Q: The target is an AMP-dependent synthetase and ligase from Enterobacteriaceae, possibly a single domain of it: MESLPGRKKDIIVRGGENISSREVEDILLQHPKIHDACVVAMPDERLGERSCAYVVLKAPHHSLSLEEVVAFFSRKRVAKYKYPEHIVVIEKLPRTASGKIQKFLLRKDIMRRLTQDVCE

The starting binder is a nanobody: DVQLVESGGGLVQAGGSLRLSCAASGFTFSNAIMYWGRQAPGKGREWVSGIWPGGSPLAYASSVKGRFTISRDNAKNTLYLQMNNLKPEDTALYYCARLEDLSRREFYWGQGTQVTVSS

Predicted complex (target, then binder):
């Protein structure tokens, strides 16, 4: 399930623009509601990829909308192509014992979430 | 003008195998997450399997895991479903689907190909 050697960087290619998922994650972690964050690429027919942010909130019963995140990125003067385009709030991120986030599991979760309403 | 055309269905004895194909056109197949779904007589439609543009990750419904294999050939714009050890409960109309709109979670479905598994 791995890509070619030497190309395991967390880069999202959106319409020919390279987005560092680490850079976006670091910005998200500055948001006062966010405890933990992981950004994954989603396939997009026209752009190739778009970004999807999985976030863990600091407090239960809080919510976080995409609009709030966009406003936050705008205030930080981040280039617009780097903005997350989908937000998923989750209770915890899947990690190995060494603390590495298992992005493959998040990509599978995206696929499951997309089919949930179709099959119901 | 998106088209998804399924083929390869038919009548097969329990324990047998079939290979379904879905010919895709009118969109950039190599950028799309693709799915198989099915609808048994008198039941609602259920998803069967999904596959990312690069061939991984894969997902399967628990009822078919270990028996069915989804695959794709991006050069031929074709999605496949290899179905082994078929059971009567696999009898259904099988559909190819693509994610049409991420934000609205909308899918484009083909017309389907009938699979009938006799005991």

Where do they meet?

A: The nanobody covers the target's Ala41 to Glu45 stretch and a helical face bearing Arg107, Met111 and Leu114. Numbering is sequential along each chain, not by an antibody scheme. All structures and binding effects here are computed, not measured. Each mutant is compared with the parent, the best design so far.

Q: What do the swaps W52G and P57I do together?

A: Predicted binding is reduced. In the parent's CDR2, Trp52 rests on target Ala41, Met42, Pro43, Arg107 and Met111, and Pro57 on target Phe104, Arg107 and Lys108. The mutant cannot be placed reliably. Glycine probably leaves a hollow, but either swap could be responsible.

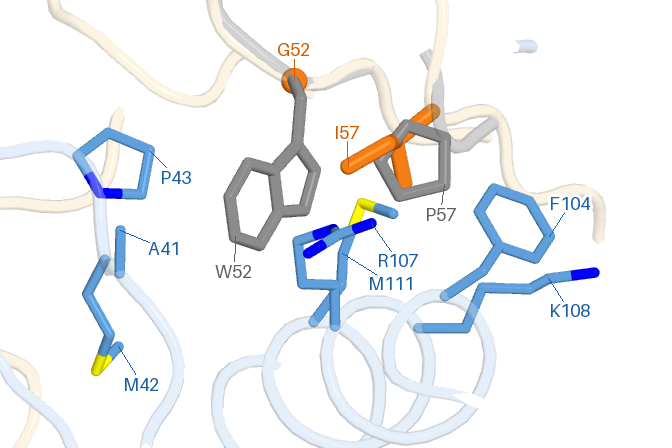
W52G and P57I near target Pro43, Phe104 and Arg107, with old side chains gray, new ones orange and target residues blue. These views use one predicted model apiece and draw its polar contacts as dashes; only those that persist from model to model count as bonds in the text.

Q: And W52Q alone?

A: Predicted affinity decreases, and no dependable pose emerges. Glutamine presumably cannot replace a broad ring that spans both parts of the site.

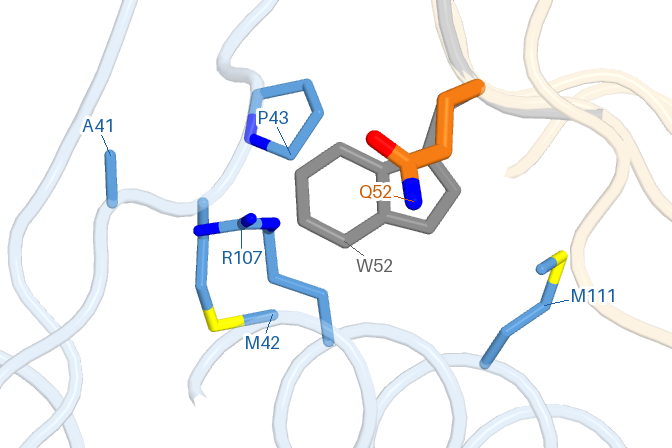
W52Q beside target Pro43, Arg107 and Met111.

Q: What about T28R, L102F and R105W?

A: Predicted affinity is lower. The parent's Thr28 grazes target Glu45, its Leu102 meets target Met42 and Leu114, and its Arg105 forms a salt bridge with target Asp117. The new contacts are uncertain, and no swap can be singled out.

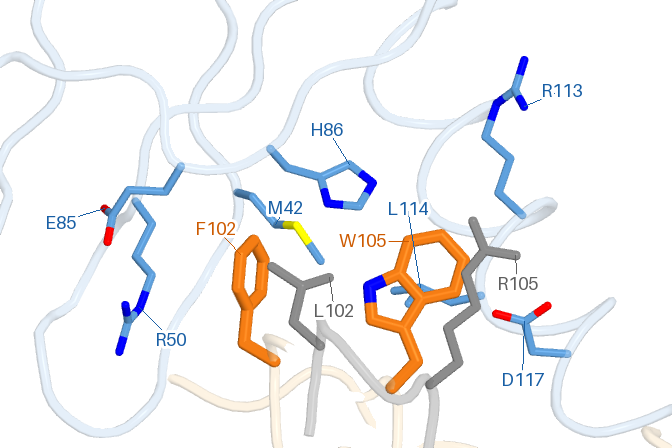
L102F and R105W with target Met42, Leu114 and Asp117.

Q: How do P57Q, L58I and L99M fare?

A: They reduce predicted binding and leave the pose unresolved. Binder Pro57 and Leu99 originally lie against the target helix, which Leu58 only brushes, so disturbed packing is a plausible cause.

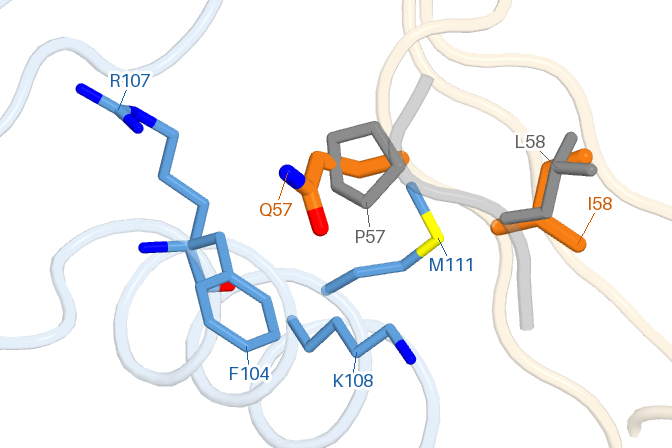
P57Q and L58I near target Phe104, Lys108 and Met111.

Q: What happens with A59D and L102F?

A: Predicted binding is greatly improved, and this mutant becomes the parent. Binder position 59 trades contact with target Met111 for contact with Lys108 and a salt bridge to Arg112. In CDR3, Phe102 keeps target Met42 and Leu114 and also reaches His86. Binder Tyr35 and Trp47 gain hydrogen bonds to the helix backbone. Both the charge pairing and the larger ring may contribute.

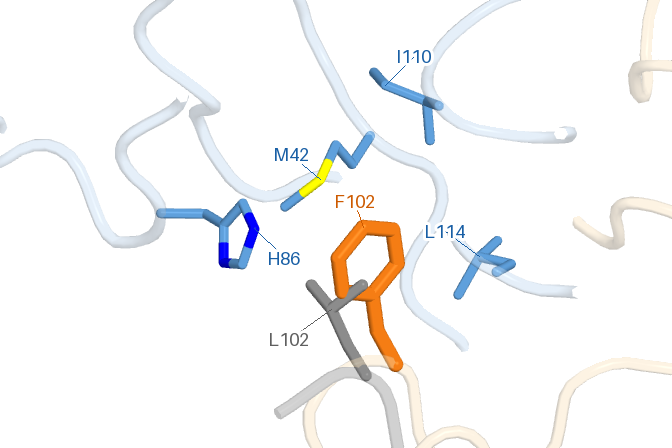
L102F among target Met42, His86, Ile110 and Leu114.

Q: And A32S, in CDR1?

A: Predicted affinity increases, so the swap is kept. Alanine has no steady target contact, serine only skims target Glu45, and binder Arg105 loses its salt bridge. These contacts do not explain the gain.

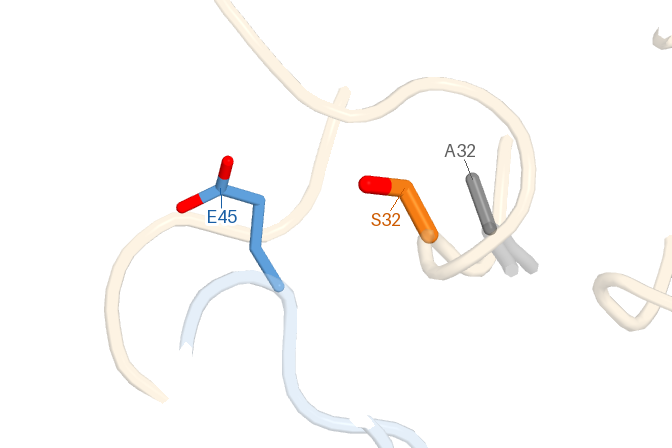
A32S beside target Glu45.

Q: What does L58I do by itself?

A: Predicted binding is essentially unchanged, and the parent stays. Both side chains just brush target Lys108 and Met111, so their shape probably matters little.

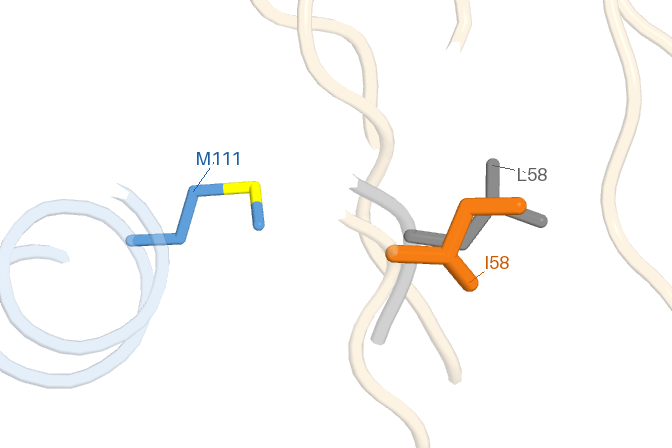
L58I next to target Met111.

Q: How about W52R?

A: Predicted affinity is far lower, with no trustworthy pose. The parent's Trp52 sits against target Pro43, Arg107, Ile110 and Met111. Arginine would bring positive charge into a largely nonpolar patch beside another arginine, probably a poor substitute for the ring.

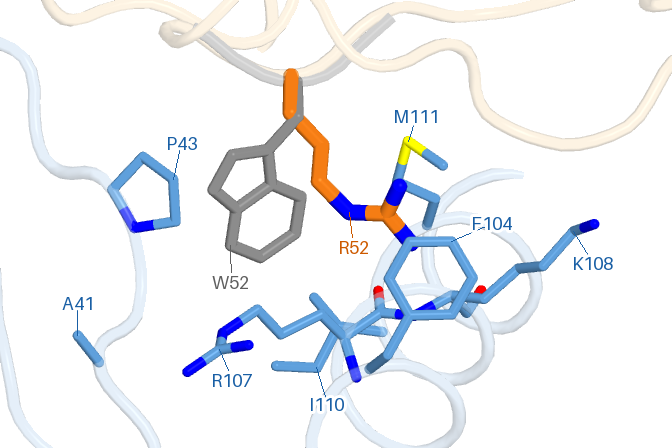
W52R amid target Pro43, Arg107, Ile110 and Met111.

Q: And R105F?

A: Predicted binding is sharply reduced. Binder Arg105 hydrogen-bonds to the backbone of target Arg113 and leans on Leu114. The phenyl ring cannot make that bond and instead meets target Arg112, Arg113 and Gln116. The nanobody shifts, and despite new contacts elsewhere, its Thr28 and Asn31 lose their hydrogen bonds to target Glu45. Arg105 may therefore help set the whole orientation.

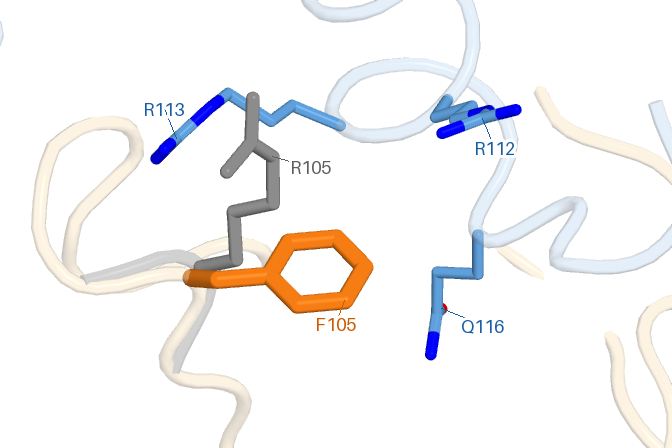
R105F with target Arg112, Arg113 and Gln116.

Q: What comes of W52M with F102I?

A: A large decrease in predicted affinity. The parent's Trp52 and Phe102 both touch target Ile110, among other residues. The mutant's placement is uncertain, but two smaller, nonaromatic side chains probably cover this surface less well.

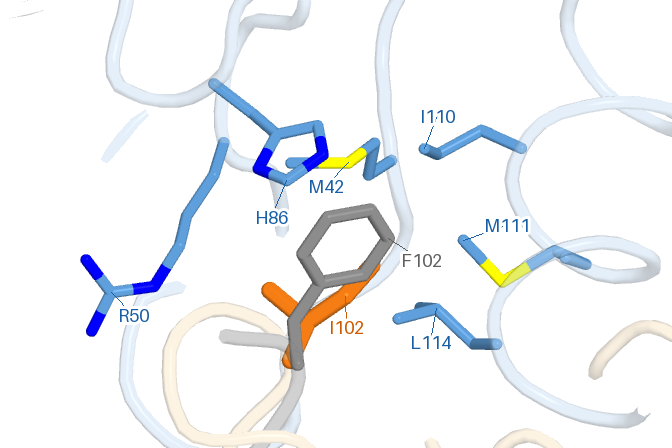
F102I near target Met42, His86 and Ile110.

Q: What if F102L restores the original leucine?

A: Predicted affinity is lower. Binder Phe102 touches target Met42, His86, Ile110 and Leu114, whereas leucine retains only Met42. Binder Arg105 also slips off target Leu114. This isolates a benefit of phenylalanine, probably its broader reach.

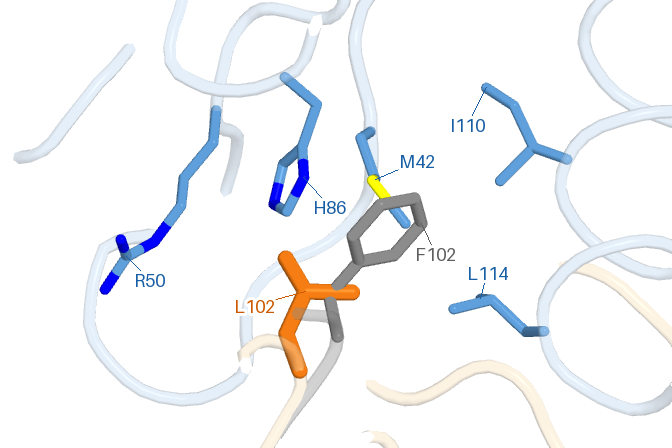
F102L beside target Met42, His86, Ile110 and Leu114.

Q: How do S103Y, R105M and F107L do?

A: Predicted binding is strongly reduced. Binder position 103 moves from the edge of target His86 to Val88 and Val89, while binder positions 105 and 107 leave target Leu114 for Val118. As with R105F, the pose shifts and the hydrogen bonds to target Arg113 and Glu45 disappear. That suggests a shared cause, though all three swaps may matter.

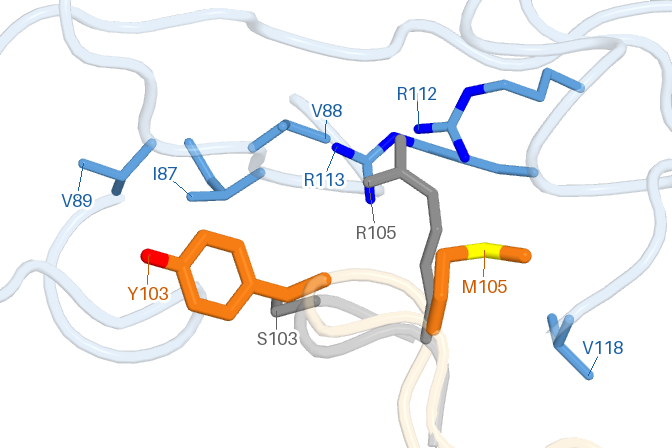
S103Y and R105M with target Val88, Val89, Arg113 and Val118.

Q: And F27L, W52F and R105E?

A: Predicted affinity decreases steeply, and the model settles on no pose. The swaps shrink the side chains facing target Glu45 and Pro43 and reverse the charge beside target Arg113. Their separate effects are unknown.

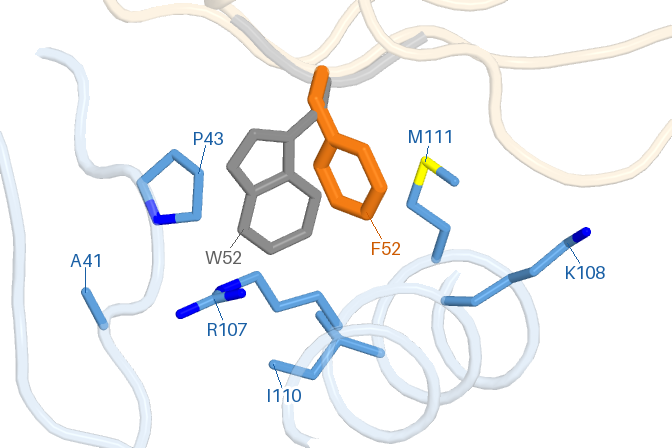
W52F near target Pro43, Arg107 and Met111.

Q: What about P53F with F107W?

A: Predicted affinity is much lower. The parent's Pro53 rests on target Pro43, and its Phe107 on target Leu114. Bulkier rings may crowd these spots, but there is no reliable structure to show it.

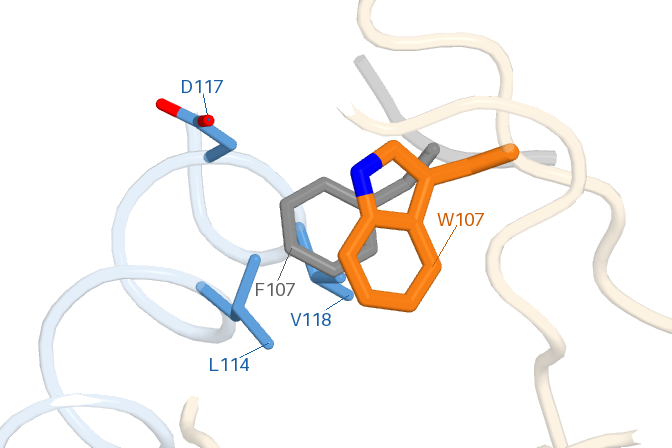
F107W beside target Leu114, Asp117 and Val118.

Q: What do I33L, L58I and D59I give?

A: Predicted binding is improved, and all three carry forward. Binder Leu33 keeps the contacts with target Pro43 and Met111, and binder Ile58 remains peripheral. In the outgoing parent, Asp59 no longer makes its salt bridge and only grazes the helix, whereas Ile59 settles against target Met111 and Arg112. That nonpolar packing is a plausible explanation, but the swap is not tested alone.

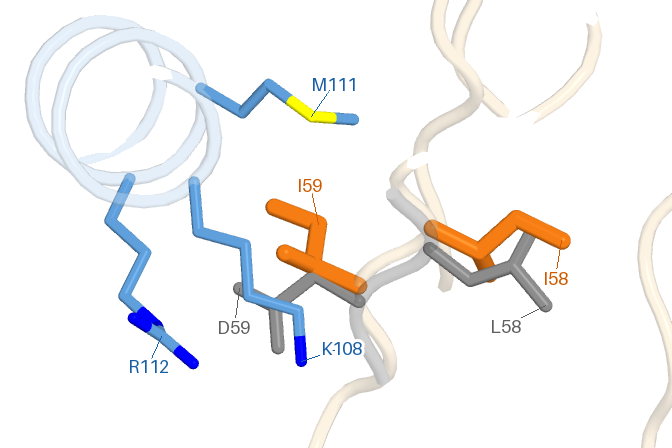
D59I and L58I with target Lys108, Met111 and Arg112.

Q: And W52E with P57W?

A: Predicted binding is greatly reduced. Binder Glu52 keeps just a glancing contact with target Met111, and binder Trp57 holds target Phe104 and Arg107 but loses Lys108 and Met111. New hydrogen bonds from binder Ser32 and Trp47 apparently cannot offset the lost packing.

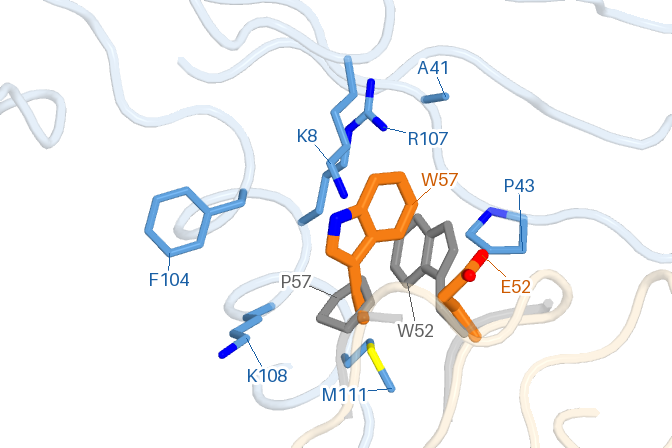
W52E and P57W near target Pro43, Phe104, Arg107 and Met111.

Q: What does R105K do?

A: It leaves predicted affinity about the same, so the parent keeps arginine. Lysine preserves the hydrogen bond to the backbone of target Arg113 and the contact with Leu114, and adds a bond to the backbone of Gln116. Either long, positively charged donor seems to serve.

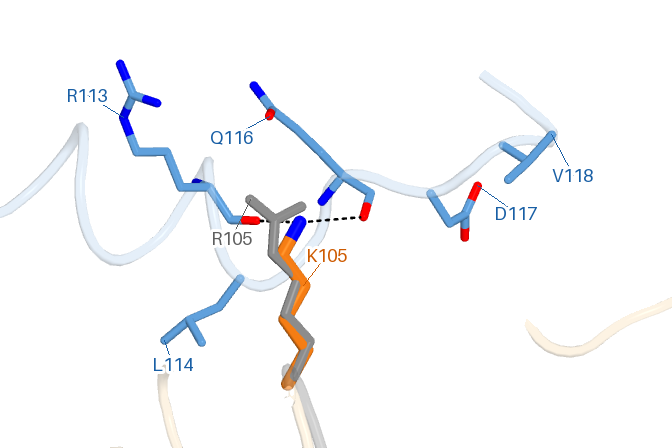
R105K beside target Arg113, Leu114 and Gln116.

Q: Which design is best overall?

A: The one carrying A32S, I33L, L58I, A59I and L102F, whose predicted affinity is far higher than the starting nanobody's: DVQLVESGGGLVQAGGSLRLSCAASGFTFSNSLMYWGRQAPGKGREWVSGIWPGGSPIIYASSVKGRFTISRDNAKNTLYLQMNNLKPEDTALYYCARLEDFSRREFYWGQGTQVTVSS

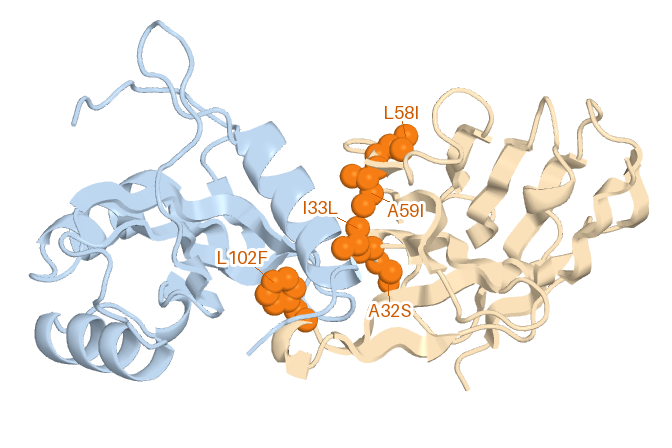
The whole final complex, with the target pale blue, the binder pale orange and side chains that differ from the start as orange spheres.

Q: What does this target want from a binder?

A: The predictions favor broad nonpolar coverage of target Met42, Pro43, Ile110, Met111 and Leu114. On the binder, that means tryptophan at 52 and phenylalanine at 102, supported by Leu33, Pro53, Pro57, Ile59, Leu99 and Phe107, though these supporting positions are only varied alongside others. Binder position 58 accepts leucine or isoleucine.

They also favor polar anchors on either side: binder Thr28 and Asn31 bonding to target Glu45, and arginine or lysine at binder position 105 bonding to the backbone of target Arg113. They disfavor replacing the binder's Trp52 with a polar or charged residue, shrinking its Phe102, or making its position 105 nonpolar.